# Side-chain swaps in a minibinder against a DUF937 protein

The target is a DUF937 domain-containing protein from Nostocales.

Target sequence: MSMFFDVLSAINNPDSSANVPQLASIMNSVQSLTTNRGMQPNQVQSMVSIVGNMIRPVLKQQQTTIGTGRLENLISQVVASGASGSSLTSLLSPQLMQQISETVTKQTGMSPNLVQSALPTVVSAVLGMLQMGAPQTGAWGNSNPLLNSFLDSDGDGDTDLGDVMKFANRFLNPNVA

Starting binder: SNNESKKFYYRIAIMFLAFLIFLIKKVLKKGNVSEEMRRDLEARKRIFQKLMEAAIEELKKLQ

Here is the predicted structure of the unmutated complex.
Amino acid sequence: MSMFFDVLSAINNPDSSANVPQLASIMNSVQSLTTNRGMQPNQVQSMVSIVGNMIRPVLKQQQTTIGTGRLENLISQVVASGASGSSLTSLLSPQLMQQISETVTKQTGMSPNLVQSALPTVVSAVLGMLQMGAPQTGAWGNSNPLLNSFLDSDGDGDTDLGDVMKFANRFLNPNVA
Amino acid sequence: SNNESKKFYYRIAIMFLAFLIFLIKKVLKKGNVSEEMRRDLEARKRIFQKLMEAAIEELKKLQ
């Protein structure tokens, strides 16, 4: 039995506030892209990074326009629907979804049809991770400090999502020279 | 194969956990959070660090 799942089971204790069941759900959904849709692991990693970087300015604009609380509610609705078509287009314009698809296709070599079919899963995973900053119900007045931190980066020299993914890649490929 | 699927699972786990830990560190560095929020975020960070360490060890076993 892996130590990872032993730790995961201990954290799923009802006295924990870390939202660990959501992490497990997200990881399973992303893994299904390789087992069910034939994506290669590096393609999934690239798509997650591209989607995260490209949705950040849209989420920042929404935060400015409708406020953080309404944005958090919108994200929750999208994640709960699994980023279904109508919920996804309420957050991401068709033009942005096309730009994401083109960027992913160019950088990974995936077919455009595969990218489009995987997009709801990847968007839901990125938003679901940000949602893991949400407090237990009622705590902190529905504030999500991780979402705020992600969006509050001014991008002027702070480490952003792309830099975090580059850092994480050192752990993903420990033997790469 | 089953071994390659496990490798990918742990790679994704490490990537997501590193991202969550980074965001928590960024929030804590700013220092404009309540004591209750700081305590909760530090506890979450410790949990995510343990999970990431476990995922790294599992990935090493598979390679």
């Amino acid at each position: 039995m892996s130590m990872f799942f032993d730790v995961l089971s201990a954290i799923n204790n009802p006295d924990s506030s870390a939202n660990v069941p959501q992490l497990a759900s997200i990881m399973n959904s992303v893994q299904s892209l390789t087992t069910n849709r034939g994506m290669q692991p590096n393609q999934v990693q690239s798509m997650v990074s591209i989607v995260g970087n490209m949705i950040r300015p849209v989420l920042k604009q929404q935060q400015t326009t409708i406020g953080t609380g309404r944005l958090e509610n919108l994200i929750s609705q999208v994640v709960a629907s699994g980023a279904s078509g109508s919920s996804l287009t309420s957050l991401l314009s068709p033009q942005l979804m096309q730009q994401i698809s083109e960027t992913v296709t160019k950088q990974t070599g995936m077919s455009p049809n595969l990218v489009q079919s995987a997009l709801p899963t990847v968007v839901s995973a990125v938003l679901g991770m940000l949602q893991m900053g949400a407090p237990q119900t009622g705590a902190w007045g529905n504030s999500n400090p991780l979402l705020n931190s992600f969006l509050d980066s001014d991008g002027d020299g702070d480490t952003d999502l792309g830099d975090v993914m580059k850092f994480a890649n050192r752990f993903l490929n420990p033997n790469v020279a | 194969s089953n071994n390659e699927s496990k490798k990918f699972y742990y790679r994704i786990a490490i990537m997501f956990l590193a991202f969550l830990i980074f965001l928590i560190k960024k929030v804590l560095k700013k220092g404009n959070v309540s004591e209750e929020m700081r305590r909760d975020l530090e506890a979450r960070k410790r949990i995510f660090q343990k999970l990431m360490e476990a995922a790294i060890e599992e990935l090493k076993k598979l390679q």

All structures and binding effects here are computed, not measured, and may be mistaken.

## 1. Binder positions 16 and 48

Scoring F to Y at both positions 16 and 48 suggests much poorer binding than the starting design, which remains the template until a mutant improves on it. Binder F16 lies among target L23, I26, M27, V30 and M129. Tyrosine loses V30 and hydrogen-bonds to the target A125 backbone, while binder Y48 bonds to that of A18. Burying hydroxyls may cost more than these bonds repay.

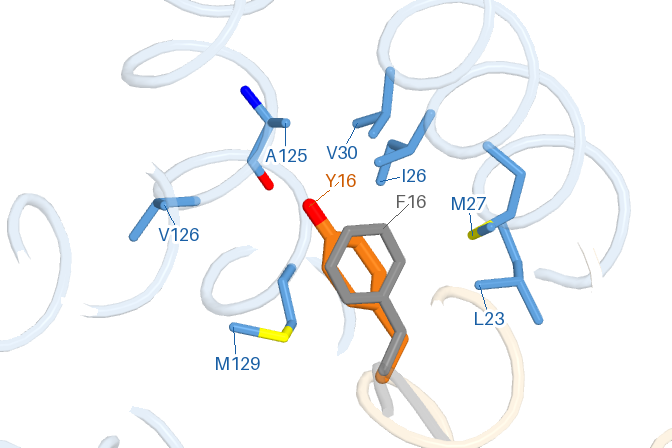
F to Y at position 16, with the old side chain gray, the new one orange, and target residues including V30, A125 and M129 blue. Throughout, dashed lines are the polar contacts of just the one model drawn; a bond that most other predictions lack is treated as absent in the text.

## 2. Binder positions 9, 20 and 51

The binder is changed by Y to F at position 9, L to Y at position 20 and L to I at position 51. What follows for predicted binding is severe impairment. Binder F9 keeps its partners, and I51 trades target V7 for V20. Binder Y20 extends beyond target M132 to M129 and L146, possibly crowding a site suited to leucine.

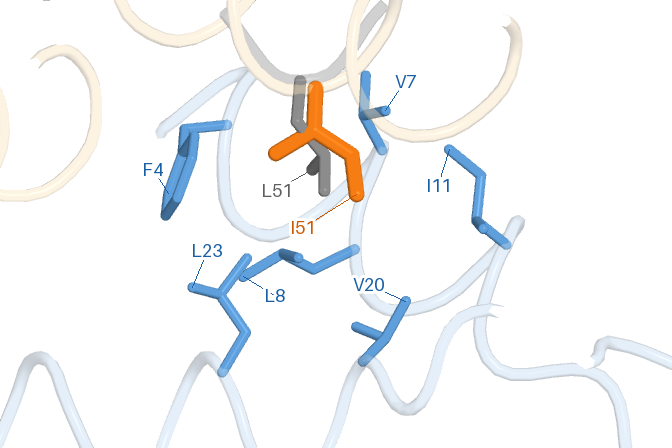
L to I at position 51, with target F4, V7 and V20.

## 3. Binder positions 9 and 48

As for Y to F at position 9 and F to M at position 48, the mutant is predicted to bind worse. Binder F9 again keeps its partners, but M48 only grazes target A18 and M132, suggesting that this patch prefers a broad ring.

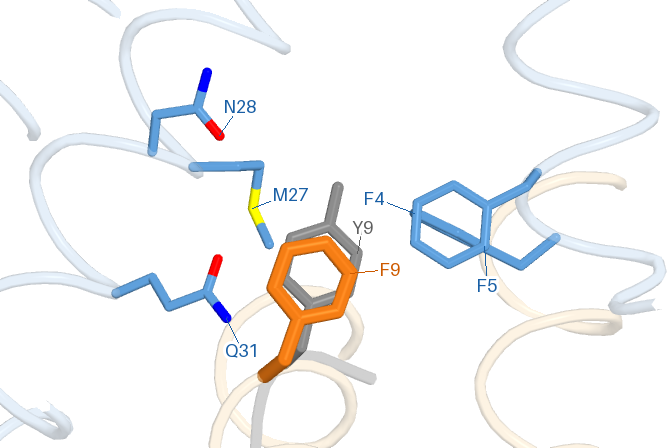
Y to F at position 9, with target F4, F5, M27 and Q31.

## 4. Binder positions 10, 17 and 22

Scoring Y to H at position 10, L to G at position 17 and F to E at position 22 suggests essentially unchanged binding. These first-helix swaps remove, respectively, a hydrogen bond to target S2 and contacts with target L23 and T159. A new bond from binder Y9 to target N28 may compensate. The template is retained.

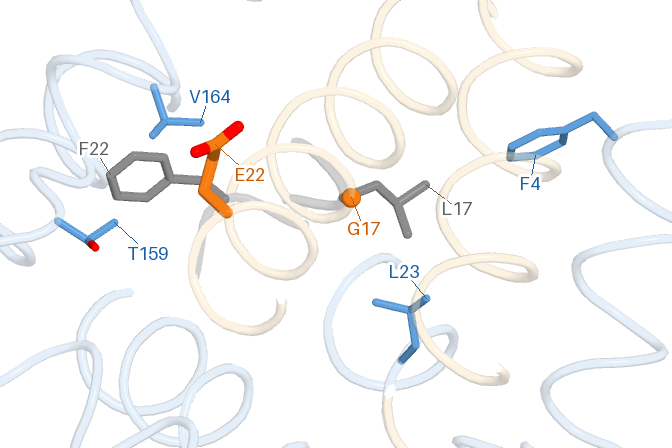
F to E at position 22 and L to G at position 17, with target L23, T159 and V164.

## 5. Binder positions 8 and 20

The binder is changed by F to L at position 8 and L to Y at position 20. Strong impairment of predicted binding follows. Binder L8 no longer reaches target Q31 or V44. Binder Y20 bonds to the backbone of target M132 and G133, so added hydrogen bonds evidently do not guarantee improvement.

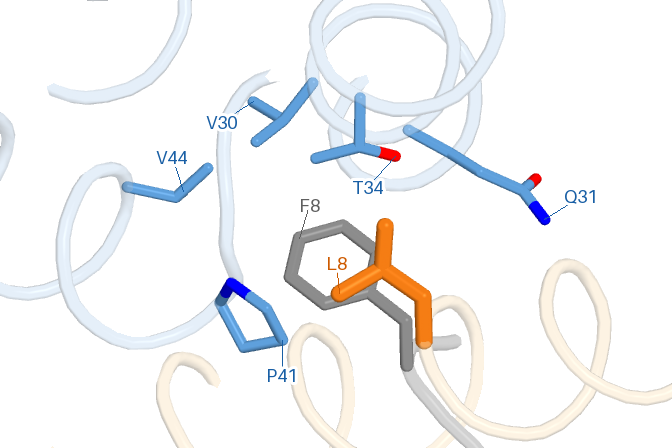
F to L at position 8, with target Q31, T34, P41 and V44.

## 6. Binder positions 9, 27 and 59

With Y to H at position 9, V to I at position 27 and L to K at position 59, modelled binding ends up worse. Binder H9 bonds to target Q31 but loses F4, perhaps outweighing the added packing of binder I27 against target L146 and S149. Position 59 stays peripheral.

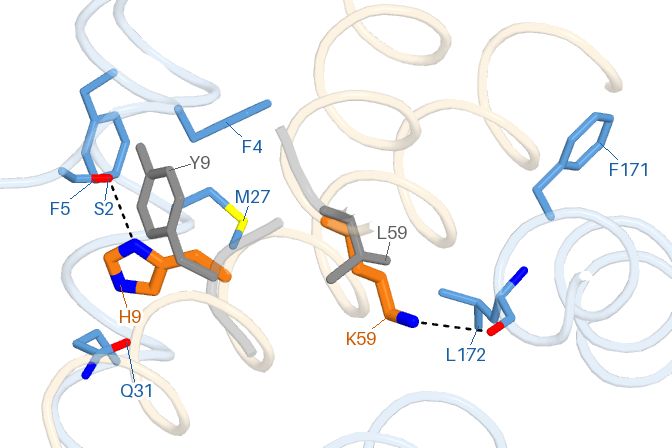
Y to H at position 9 and L to K at position 59, with target F4, Q31 and L172.

## 7. Binder positions 15 and 48

Scoring M to A at position 15 and F to W at position 48 suggests better binding. Binder W48, on the second helix, keeps target A18 and M132, reaches L146 and hydrogen-bonds to the A18 backbone. Its indole offers both a wider ring and an NH donor. Binder A15 gives up target Q45, V48 and A168, keeping M165. Either swap could be responsible, and both enter the template.

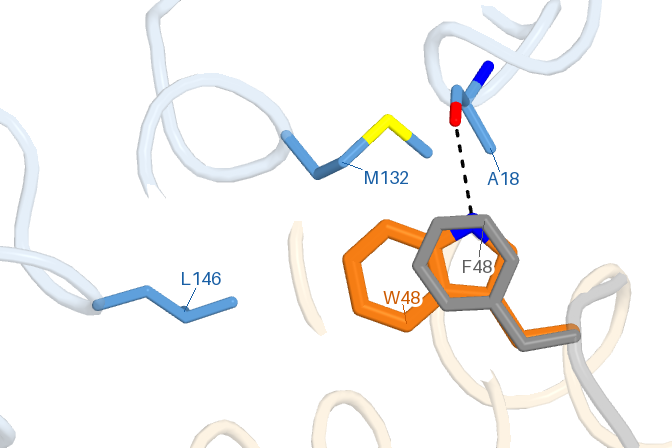
F to W at position 48, with target A18, M132 and L146.

## 8. Binder positions 41 and 59

The binder is changed by L to A at position 41 and L to F at position 59. The computed consequence is impaired binding. The leucines touch target P145 and L172, respectively, and neither replacement holds that contact, suggesting that even peripheral packing contributes.

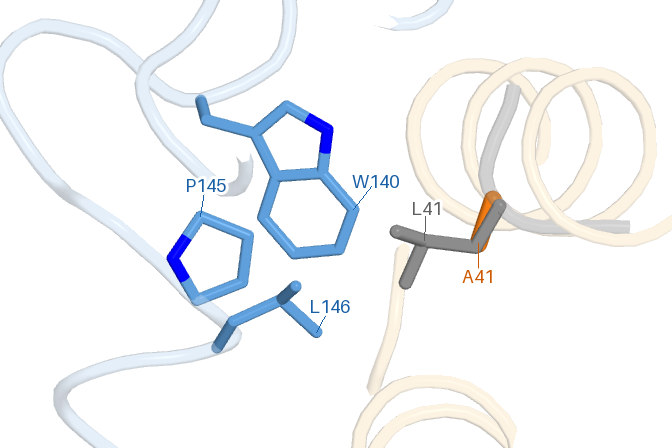
L to A at position 41, with target W140 and P145.

## 9. Binder positions 8, 20 and 51

As for F to Y at position 8, L to I at position 20 and L to F at position 51, the mutant is expected to bind worse. Binder Y8 keeps target P41 but loses V30, T34 and V44, as though the hydroxyl displaces the ring. Binder I20 adds target M129, and binder F51 trades target V7 for L23.

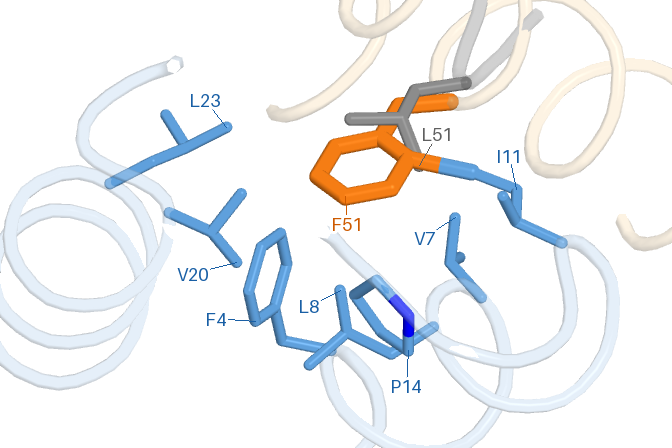
L to F at position 51, with target F4, V7 and L23.

## 10. Binder positions 19 and 24

Scoring F to L at position 19 and I to M at position 24 suggests poorer binding. Binder L19 gains target M129 but loses L130 and F150, probably underfilling this hydrophobic pocket. Binder M24 still meets target L146, although binder V27 and W48 no longer do.

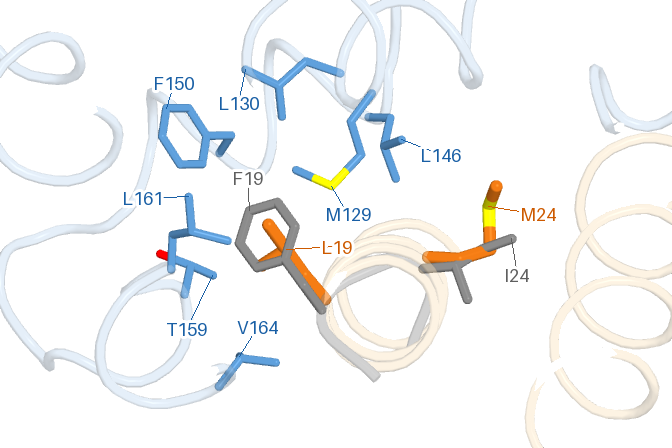
F to L at position 19 and I to M at position 24, with target L130, L146 and F150.

## 11. Binder positions 12 and 58

The binder is changed by I to M at position 12 and E to D at position 58. What follows for predicted binding is enhancement. Binder I12 touches only target V30, whereas the longer, flexible methionine also reaches M27, Q45 and M165. Binder E58 has no stable partner, but D58 hydrogen-bonds to target S2 and the backbone of M3 and F4, plausibly capping that helix. Both swaps join the template.

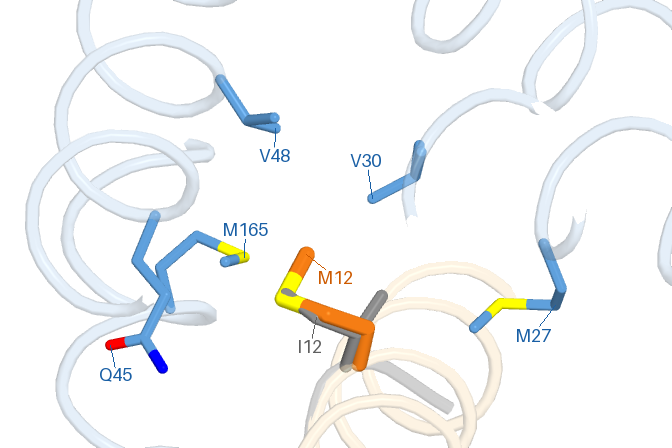
I to M at position 12, with target M27, V30, Q45 and M165.

## 12. Binder positions 5 and 43

With S to R at position 5 and A to R at position 43, the mutant is predicted to bind about as well as before. Binder R5 keeps the backbone hydrogen bond with target Q31 and adds T35, while binder R43 meets target S16. Such edge contacts seem to add little, and the template stands.

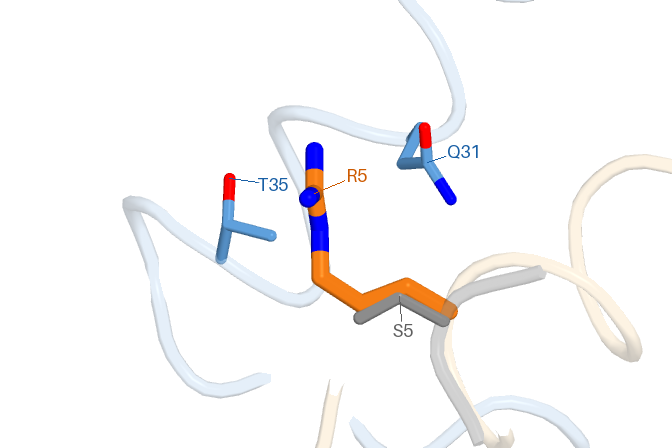
S to R at position 5, with target Q31 and T35.

## 13. Binder positions 23 and 63

Scoring L to S at position 23 and Q to H at position 63 suggests roughly unchanged binding. Binder S23 keeps target L146 but loses S149 and F150, and the terminal H63 has no lasting contact. The contacts do not explain this tolerance. Neither swap is kept.

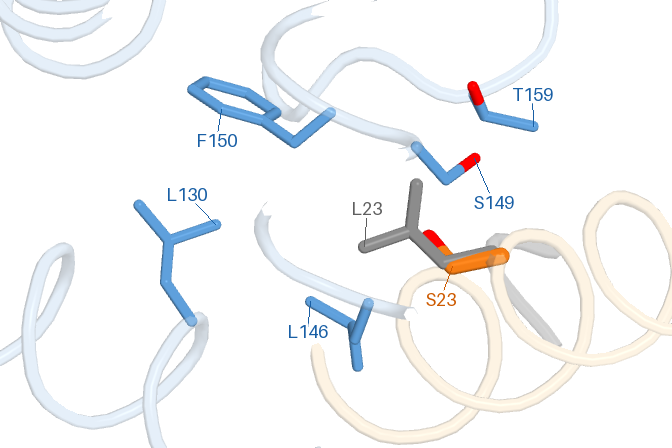
L to S at position 23, with target L146, S149 and F150.

## 14. Binder positions 48 and 55

The binder is changed by W to Y at position 48 and A to M at position 55. Modelled binding is impaired. Binder Y48 preserves the bond to target A18 but falls short of L146. Binder M55 stays against target F4 while binder Y10 loses target F4 and S2, possibly through crowding.

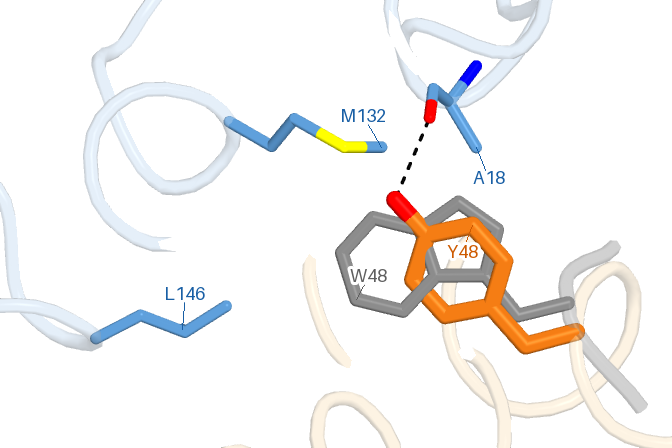
W to Y at position 48, with target A18, M132 and L146.

## 15. Binder positions 8, 26 and 55

As for F to R at position 8, K to I at position 26 and A to V at position 55, predicted binding ends up far worse. Binder R8 leaves the phenylalanine's largely nonpolar site, which probably disfavors charge. Binder I26 forfeits salt bridges to target D156 and D158 and a bond to the S149 backbone. Binder V55 still touches target F4.

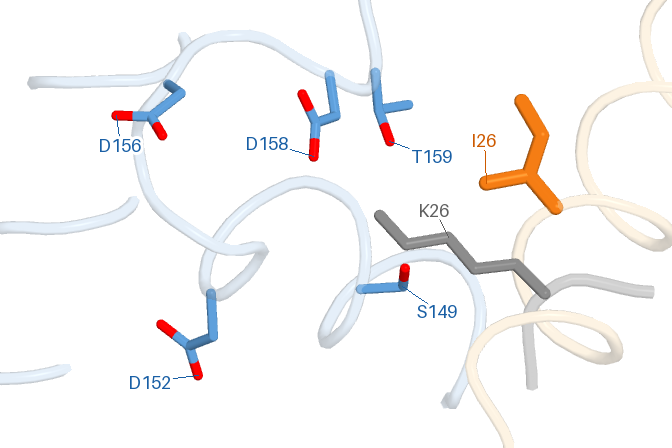
K to I at position 26, with target S149, D156 and D158.

## 16. Binder positions 9 and 36

Scoring Y to W at position 9 and E to V at position 36 suggests poorer binding. Binder W9 abandons target F4, F5 and M27 for V30 and T34, apparently competing with binder F8, which loses target V30 and Q31. Neither residue at position 36 engages the target consistently.

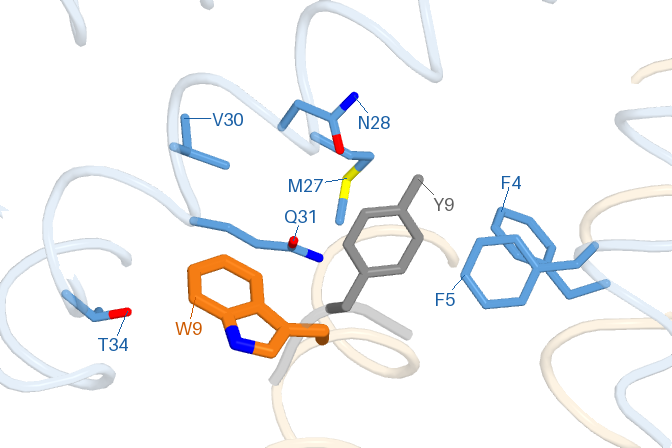
Y to W at position 9, with target F4, F5, V30 and T34.

## 17. Binder positions 8, 30 and 44

The binder is changed by F to A at position 8, K to I at position 30 and R to E at position 44. Severe impairment of binding is predicted. The mutant cannot be placed reliably, so only the old contacts offer clues. The swaps remove the binder's F8 ring, its salt bridge to target D152, and the arginine that bonds to the backbone of target M132 and A134.

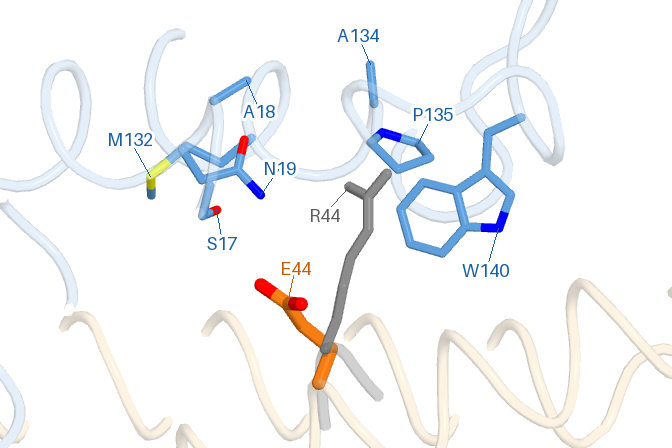
R to E at position 44, with target S17, M132 and A134.

## 18. Binder positions 10, 22 and 23

With Y to K at position 10, F to Y at position 22 and L to F at position 23, computed binding ends up about the same. Binder K10 retains only target F4, binder Y22 exchanges packing for a hydrogen bond to target D158, and binder F23 trades target L146 for S153 and T159. These positions again appear permissive. The template is unchanged.

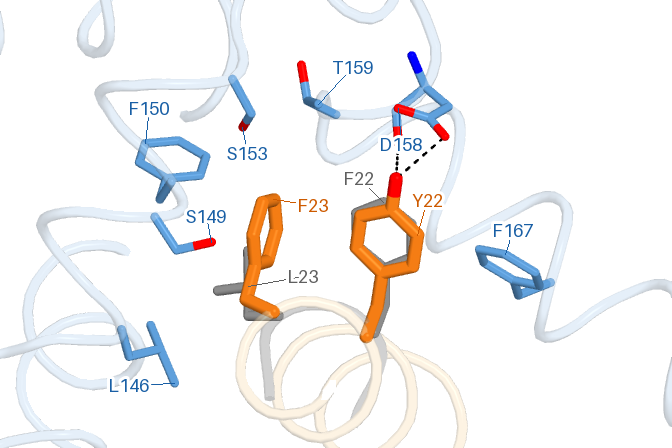
L to F at position 23 and F to Y at position 22, with target F150, D158 and T159.

## 19. Binder positions 11, 43 and 52

Scoring R to T at position 11, A to R at position 43 and M to K at position 52 suggests better binding. Binder T11 keeps target L172 and adds A168, while binder I14, A15 and F16 gain target F167, V164 and V48, respectively. The shorter side chain may let the first helix settle closer, though its effect is not isolated. Binder R43 only skims target D15 to S17, and position 52 remains unengaged. All three swaps are kept.

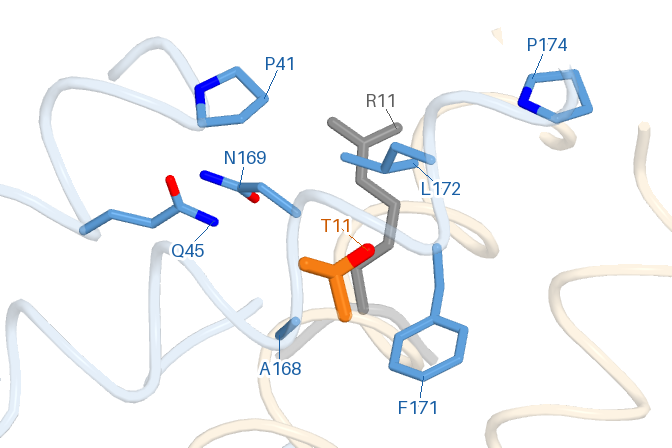
R to T at position 11, with target A168 and L172.

## What the predictions favor

Mutant 19, which also carries the swaps of mutants 7 and 11, is the best design. Its interface is confidently modelled, and it is predicted to bind far better than the start.

Final binder: SNNESKKFYYTMAIAFLAFLIFLIKKVLKKGNVSEEMRRDLERRKRIWQKLKEAAIEDLKKLQ

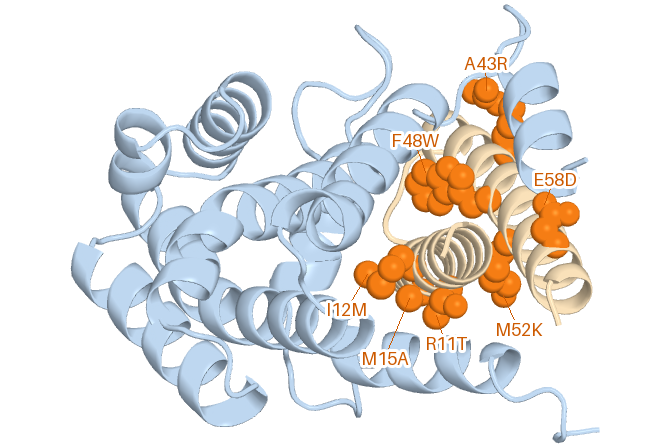
The final complex, with the target pale blue, the binder pale orange and side chains differing from the start as orange spheres.

Because every mutant combines swaps, preferences at single positions are inferences. The predictions favor an aromatic first helix: binder F8 against target V30, T34, P41 and V44, binder Y9 against target F4, F5 and M27, and binder F16 and F19 in hydrophobic pockets around target M129. Between them, they favor flexible M12, compact T11 and A15, and leucine at position 20.

On the second helix, they favor binder W48 against target A18 and M132, with leucines at 41, 51 and 59 and a small residue at 55. Charges suit sites with defined partners: binder K26 and K30 beside the target's aspartate-rich loop, binder R44 at backbone carbonyls, and binder D58 at the start of the target's first helix.

Binder positions 10, 22 and 23 tolerate variety. The predictions argue against replacing binder F8 or Y9, placing tyrosine at 16 or 20, shrinking the side chains at 19 or 48, or removing the paired charges. An extra hydrogen bond seldom appears to repay disturbed hydrophobic packing.